# Reading the interface of a minibinder and a putative transcriptional regulator

The target is a putative transcriptional regulator from Comamonadaceae, or possibly one domain of it: MNPTAAEKLGIQPFDAADYLQSDEDCAMYLQACIEEAPDDAALFARALGDIARARGMMQLARDTGITREGLYKALGEQGNPSLSTVLKVLHALGLRLQVDPRPDHA

The starting design is an 84-residue minibinder: VDERELRRIIREYAPLFREEGRRALRALGVDDEATIDRLVEEMVDRFAAQLLRGADRYGENPAALFAFVLDRALHRVAEELRRR

This is the structural model for those sequences.
Amino acid sequence: MNPTAAEKLGIQPFDAADYLQSDEDCAMYLQACIEEAPDDAALFARALGDIARARGMMQLARDTGITREGLYKALGEQGNPSLSTVLKVLHALGLRLQVDPRPDHA
Amino acid sequence: VDERELRRIIREYAPLFREEGRRALRALGVDDEATIDRLVEEMVDRFAAQLLRGADRYGENPAALFAFVLDRALHRVAEELRRR
């Protein structure tokens, strides 16, 4: 994609973070991610990154004890955060993991 | 959330997928209108399917689902273009 063309036309790129204003928005976004691709860690990490940008990367860094740069790397396009990082981020966002059997896999 | 409400939500969001989706696809360099129309239709179909599967979860807050479906679709297109 050529950013210069988008800038010339005054087109603003879509950003999912603009839609992630409440805890409920964030929870639904992650739920949609899990339902779409339950084994895609990169997609999940990027979804957390969208939420982190919406909620404030500096605040998340402070709450998790992870540097802003570490969060950008872990939750970015090519991120592969450790489970520990994922759990710290979810906790700081006021979210928790819940595991249920898949109702339609049998 | 009942079926009439879910269909109303889908009708409400279909033009938003068209408006935001067309803009975002063009920003990625997709210029063919038939391709854009097909991709937008796929976005709406995916939104509707996921909304119906999770009606109790998404029906109160379809905006987050809209954002996910659109973001996911744009990401898939961007990956496709990179391979070409």
């Amino acid at each position: 994609m050529n950013p210069t063309a988008a800038e010339k036309l005054g087109i603003q790129p879509f950003d999912a973070a603009d839609y992630l204003q409440s805890d409920e928005d964030c929870a639904m976004y992650l739920q949609a991610c899990i339902e779409e691709a339950p084994d895609d860690a990169a997609l999940f990490a990027r979804a957390l990154g969208d939420i982190a940008r919406a909620r404030g990367m500096m605040q998340l860094a402070r709450d998790t004890g992870i540097t802003r740069e570490g969060l950008y790397k872990a939750l970015g396009e090519q991120g592969n955060p450790s489970l520990s990082t994922v759990l710290k981020v979810l906790h700081a966002l006021g979210l928790r993991l819940q595991v249920d059997p898949r109702p339609d896999h049998a | 959330v009942d079926e009439r409400e879910l269909r109303r939500i889908i009708r409400e969001y279909a033009p938003l997928f068209r408006e935001e989706g067309r803009r975002a696809l063009r920003a990625l360099g997709v210029d063919d209108e038939a391709t854009i129309d097909r991709l937008v239709e796929e976005m709406v179909d995916r939104f509707a399917a996921q909304l119906l599967r999770g009606a109790d979860r998404y029906g109160e807050n379809p905006a987050a689902l809209f954002a996910f479906v659109l973001d996911r679709a744009l990401h898939r297109v961007a990956e496709e273009l990179r391979r070409r």

The site combines hydrophobic patches with an acidic stretch formed by target E24, D25, E35 and E36. On binder helix 4, F66 and A67 meet target Y19, L70 and L74 cover target F14, and F68 sits among target Y29, A32, C33, E36 and L43. Binder D71 forms a salt bridge with target R46. Binder helix 3 and the following loop face the acidic stretch.

All structures and effects on binding here are computed, so they are plausible estimates rather than measurements. Each mutant edits the binder that is the running best, initially the starting design.

## Helix 4 and the helix 3 edge

Mutant 1. Are F68R and H75R predicted to improve or worsen binding?

Result: They are predicted to worsen it greatly. The mutant cannot be placed reliably, so its contacts are unknown. Binder F68 normally fills a largely hydrophobic site, while H75 lies against target R46 and hydrogen-bonds to target E77. Burying a charge at 68 or bringing one close to target R46 could each be costly.

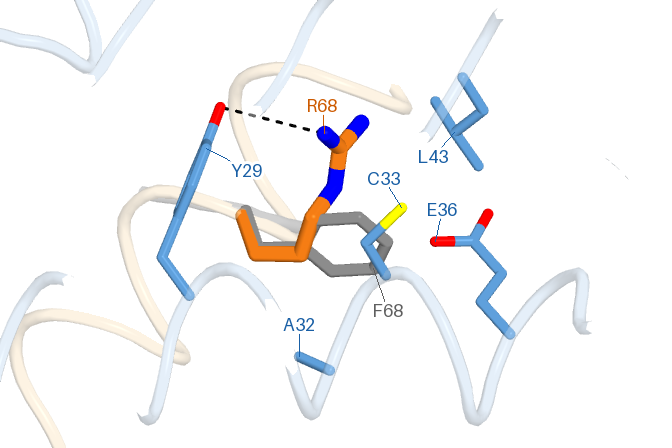
F68R is shown with target Y29, A32, C33, E36 and L43, with the old side chain gray, the new one orange and target residues blue. Here and below, any dashes link polar atoms that lie close in one sampled model; the discussion ignores those that don't recur across predictions.

Mutant 2. What is the binding verdict on R57K, N61K and L70F?

Result: Indifferent, with no real change in predicted binding. Binder K57 still touches target Q31 but loses the salt bridge to target E35. In the loop, K61 trades a hydrogen bond to target D25 for contact with target E24 and M28. Binder F70 stays on target F14, and binder R72 gains a salt bridge to target E36. Gains and losses may cancel, and the starting design stays.

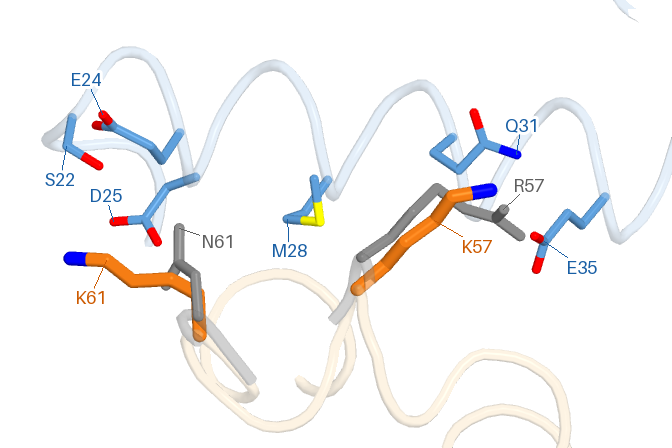
N61K and R57K are shown with target E24, D25, M28, Q31 and E35.

Mutant 3. Are Y58F and N61H expected to enhance or reduce affinity?

Result: They are expected to enhance it, and this becomes the running best. On helix 3, F58 gives up tyrosine's hydrogen bonds to target A32 and E35, but still lies against target M28, A32 and E35 and adds target Q31. Binder H61 keeps the hydrogen bond to target D25 while reaching target E24 and M28. A ring that both packs and hydrogen-bonds plausibly suits this mixed surface, though either edit could supply the gain.

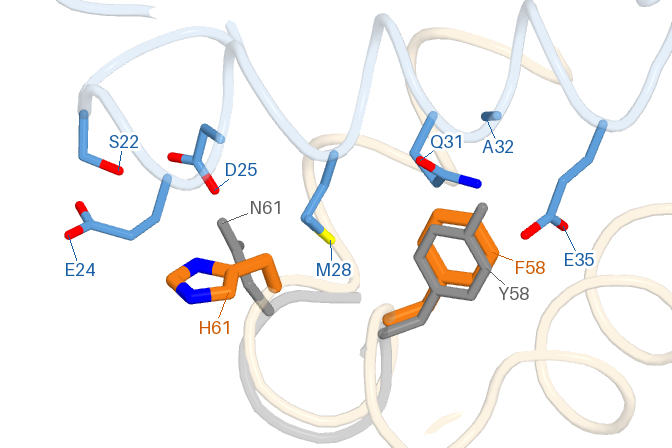
Y58F and N61H are shown with target E24, D25, M28, Q31, A32 and E35.

## Around target F14, Y19 and D25

Mutant 4. Do E19R and L70M improve or worsen modelled binding?

Result: Neither; the prediction looks neutral, and the edits are not kept. Binder position 19, on helix 1, has no lasting target contact with either side chain. Binder M70 covers target F14 as leucine does, suggesting that another flexible hydrophobic residue can serve here.

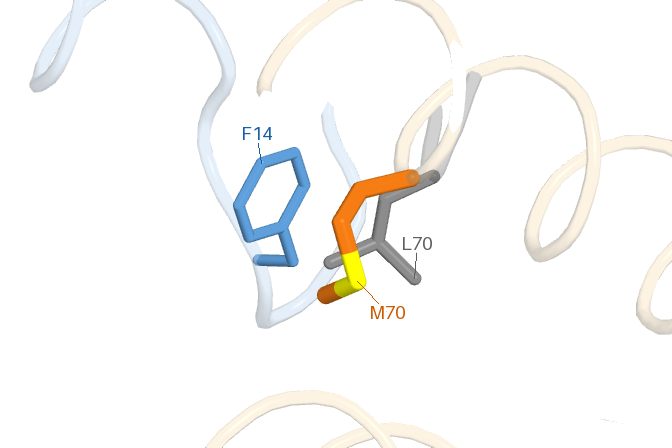
L70M is shown with target F14.

Mutant 5. What is the verdict on F66A and A67V?

Result: Unfavorable, with weaker predicted binding. Removing the ring at binder position 66 removes its contact with target Y19. Binder V67 touches target A16 and Y19 just as alanine does, while binder H61 loses its hydrogen bond to target D25. Lost aromatic packing is a likely cost, although valine, a poorer helix former than alanine, may contribute.

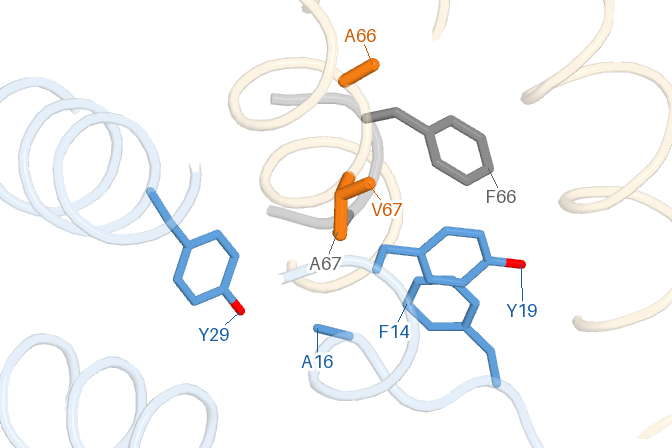
A67V and F66A are shown with target F14, A16, Y19 and Y29.

Mutant 6. Should H61N and L74M be expected to raise or lower affinity?

Result: They are expected to lower it. Binder N61 retains the hydrogen bond to target D25 but no longer reaches target E24 and M28. Binder M74 still meets target F14, while binder A67 loses target A16. This suggests that histidine offers more than a hydrogen bond, though the two edits cannot be separated.

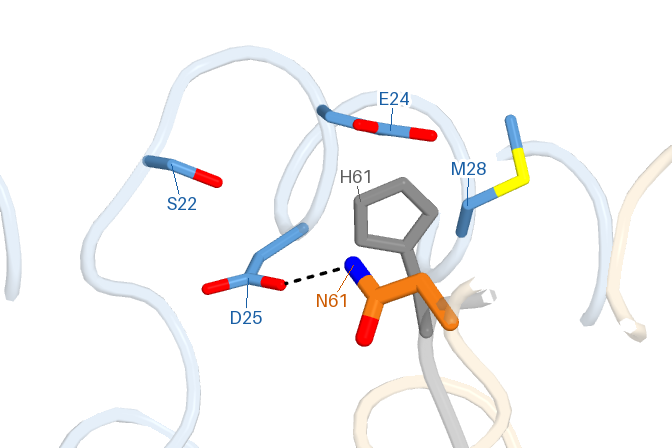
H61N is shown with target S22, E24, D25 and M28.

Mutant 7. Are A67Y and L70I predicted to help or hurt binding?

Result: They are predicted to hurt it severely, and no dependable complex emerges. Binder A67 sits close against target A16 and Y19, where tyrosine probably lacks room. Isoleucine at 70 remains hydrophobic but branches nearer the backbone, which could also alter the fit to target F14.

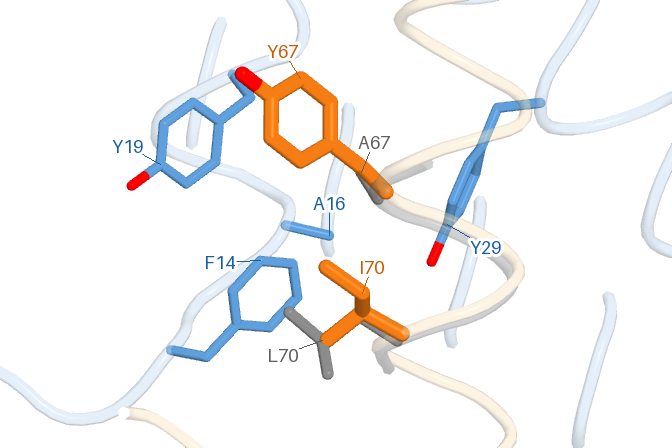
A67Y and L70I are shown with target F14, A16, Y19 and Y29.

Mutant 8. How does binding fare with E20A, L65V and L70R?

Result: Very unfavorably, with much weaker predicted binding and no trustworthy placement. In the running best, binder E20 only grazes target Y19, and L65 only grazes target A32. Binder L70 rests on target F14, so putting a charge there is the leading suspect, although it is not tested alone.

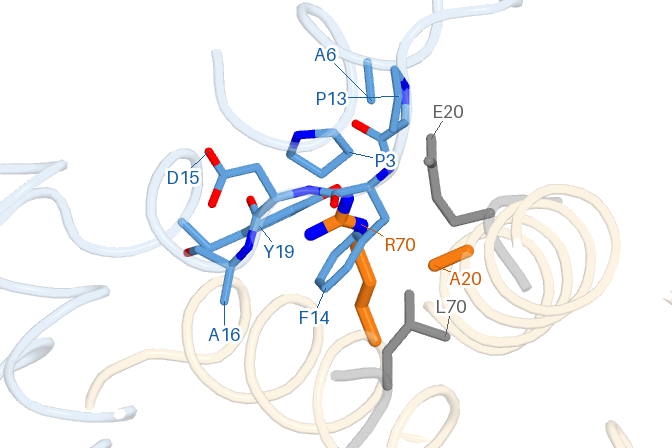
L70R and E20A are shown with target P13, F14, D15, A16 and Y19.

Mutant 9. Are L16V, E19D and L70I expected to enhance or reduce affinity?

Result: They are expected to reduce it. On helix 1, V16 gains only a faint contact with target M1, and D19 makes no steady contact. Binder I70 keeps target F14. Farther away, binder Q50 and H61 lose hydrogen bonds to target A32 and D25, and binder F58 loses target Q31. Contacts at the edited positions do not explain the decline.

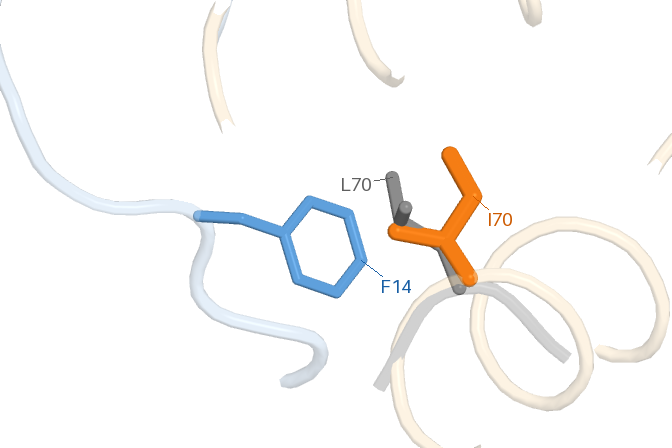
L70I is shown with target F14.

Mutant 10. Do E20L, A64L and L74E improve or worsen predicted binding?

Result: They worsen the prediction sharply, leaving the binder's position uncertain. Binder A64, early in helix 4, nestles among target D25, M28 and Y29, where leucine may be too large. Glutamate at 74 replaces a hydrophobic partner of target F14 with a charge. Either seems a likelier cause than the edit at peripheral position 20.

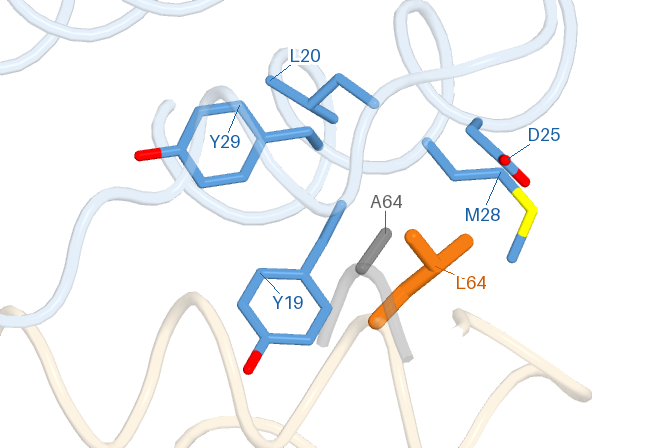
A64L is shown with target Y19, L20, D25, M28 and Y29.

## The middle of helix 4

Mutant 11. What is the binding verdict on R57Y, F68L and R72K?

Result: Strongly unfavorable, with far weaker predicted binding. Binder Y57 keeps target Q31 but cannot form the salt bridge to target E35. The smaller L68 retains target Y29, A32 and C33 but loses target E36. Binder K72 leaves target L43 and the like charge of target R46 to pair with target E36. That new salt bridge apparently cannot offset the losses, which may center on the missing ring at 68.

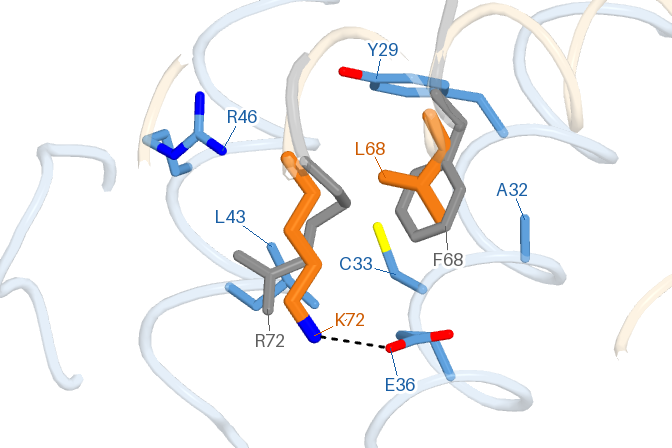
F68L and R72K are shown with target Y29, A32, C33, E36, L43 and R46.

Mutant 12. Is affinity expected to rise or fall with A67V, R72N and L74V?

Result: It is expected to fall steeply. Binder V67 adds target Y29, but the shorter N72 only brushes target E36, L43 and R46, and V74 loses target F14. Binder F66 also comes off target Y19, as in the other mutant containing A67V. Helix 4 seems to lose its grip at several points together.

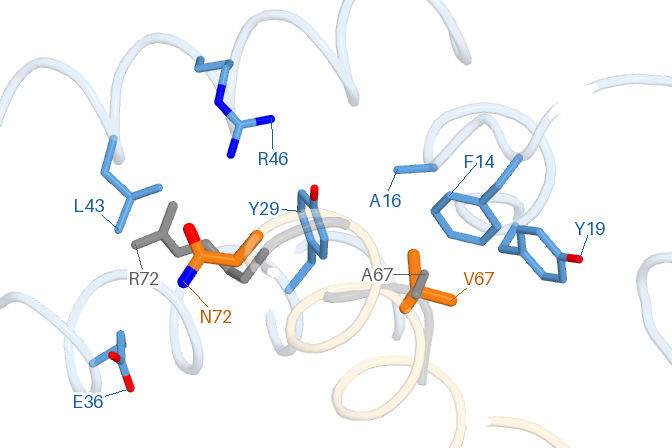
A67V and R72N are shown with target A16, Y19, Y29, E36, L43 and R46.

## Helix 3 and the loop facing target M28

Mutant 13. Are E19R, R57E and F58H predicted to improve or worsen binding?

Result: They are predicted to improve it, and all three enter the running best. Binder R19 makes no steady contact. Binder E57 leaves target Q31 and E35 for target M28, while H58 keeps its ring against target M28, Q31 and A32 and hydrogen-bonds to target E35. Binder Q50 and the backbone of A55 also gain hydrogen bonds to that glutamate. This network plausibly outweighs the lost salt bridge and the lost hydrogen bond between binder H61 and target D25.

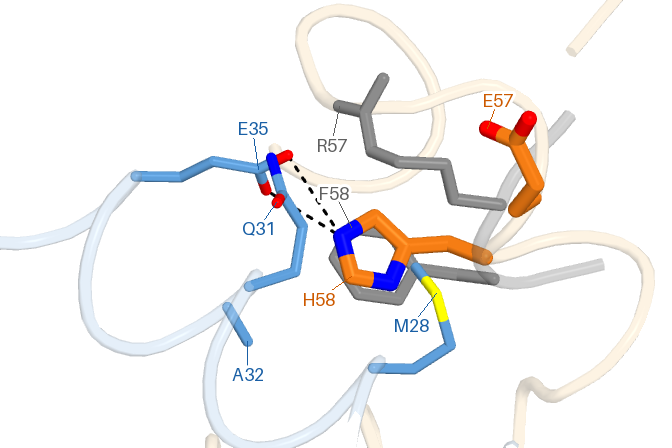
F58H and R57E are shown with target M28, Q31, A32 and E35.

Mutant 14. What is the verdict on H58F and H61A?

Result: Unfavorable, with weaker computed binding. Binder F58 covers the same surface but cannot hydrogen-bond to target E35, and binder Q50 loses its hold on target A32 and E35. Binder A61 still touches target E24 and M28, though with a much smaller side chain. The weakened polar network is a plausible cause, but both edits may matter.

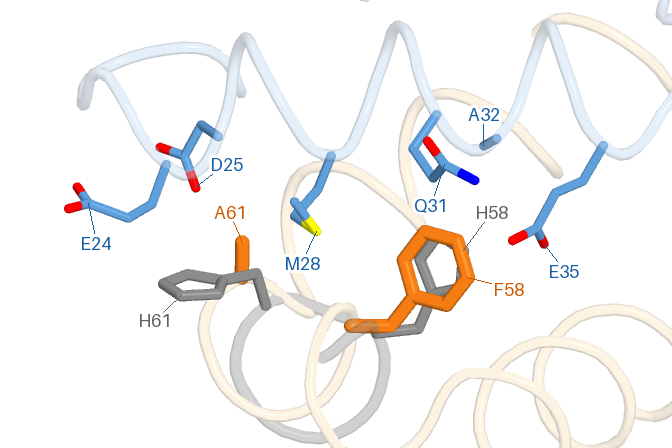
H58F and H61A are shown with target E24, D25, M28, Q31, A32 and E35.

Mutant 15. Are D37S, E57R and L70M expected to enhance or reduce affinity?

Result: They are expected to reduce it. Binder position 37, on helix 2, stays out of contact, and M70 keeps target F14. Binder R57 recovers the salt bridge to target E35, but binder A55 loses target Q31 and E35, and binder H58 loses target M28. Since L70M appears tolerated in mutant 4, arginine may be disturbing a better arrangement around target E35.

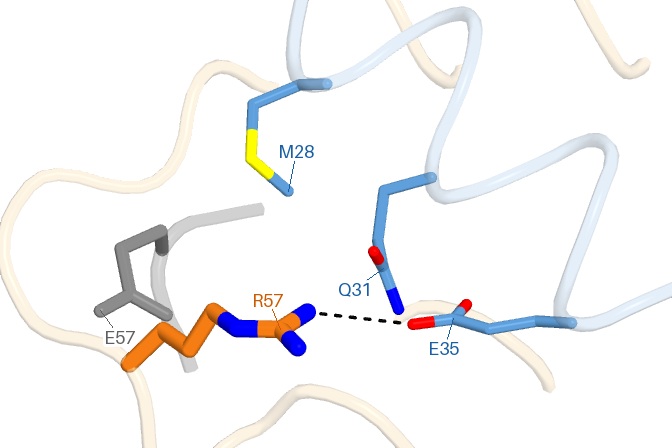
E57R is shown with target M28, Q31 and E35.

Mutant 16. Do H61A and L70M improve or worsen modelled binding?

Result: They are predicted to worsen it. Binder A61 keeps target M28 but loses target E24, while M70 remains on target F14. Binder Q50 again loses target A32 and E35, this time with H58 intact. Both mutants containing H61A share that loss, suggesting that the loop histidine helps position this side of the binder.

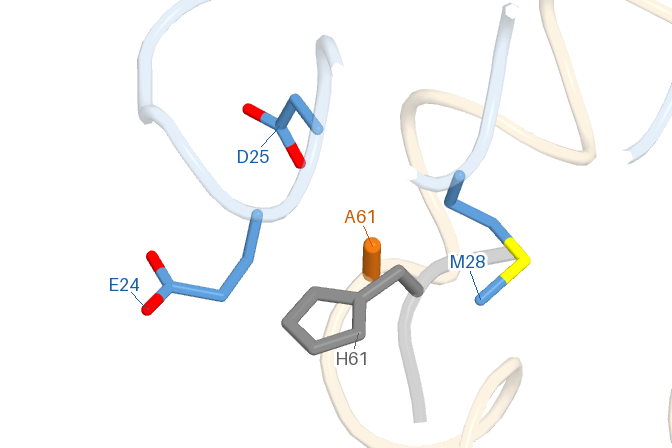
H61A is shown with target E24, D25 and M28.

## The whole interface

The best design overall is mutant 13: VDERELRRIIREYAPLFRREGRRALRALGVDDEATIDRLVEEMVDRFAAQLLRGADEHGEHPAALFAFVLDRALHRVAEELRRR

It differs from the start by E19R, R57E, Y58H and N61H. Its predicted binding is far better, and its interface is modelled with confidence.

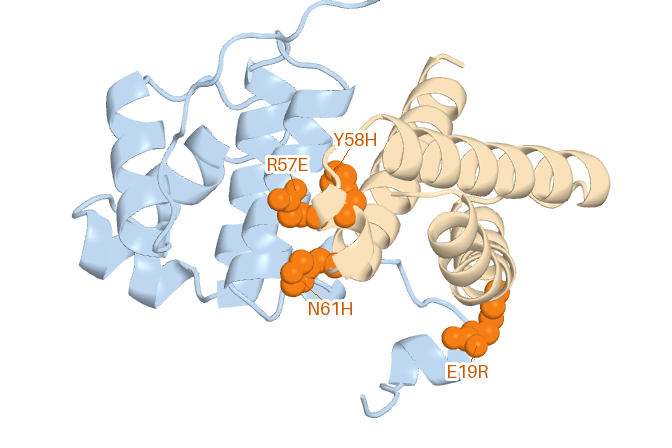
The final complex is shown with the target pale blue, the binder pale orange and side chains that differ from the start as orange spheres.

The predictions favor a closely fitted hydrophobic face on binder helix 4. That means aromatic rings at 66 and 68 against target Y19 and Y29, small residues at 64 and 67, and leucines at 70 and 74 over target F14, with methionine apparently tolerated at 70. Binder D71, R72 and H75 border this face, near target L43 and R46.

Along the acidic stretch, they favor histidines at 58 and 61 with glutamate at 57. This combination packs around target M28 while binder Q50, H58 and the A55 backbone hydrogen-bond to target E35.

They disfavor bulk at binder positions 64 and 67, charge at 68, 70 and 74, smaller side chains at 61, 66, 68, 72 and 74, and salt bridges gained at the expense of packing. Because every mutant combines edits, these preferences for individual positions remain inferences.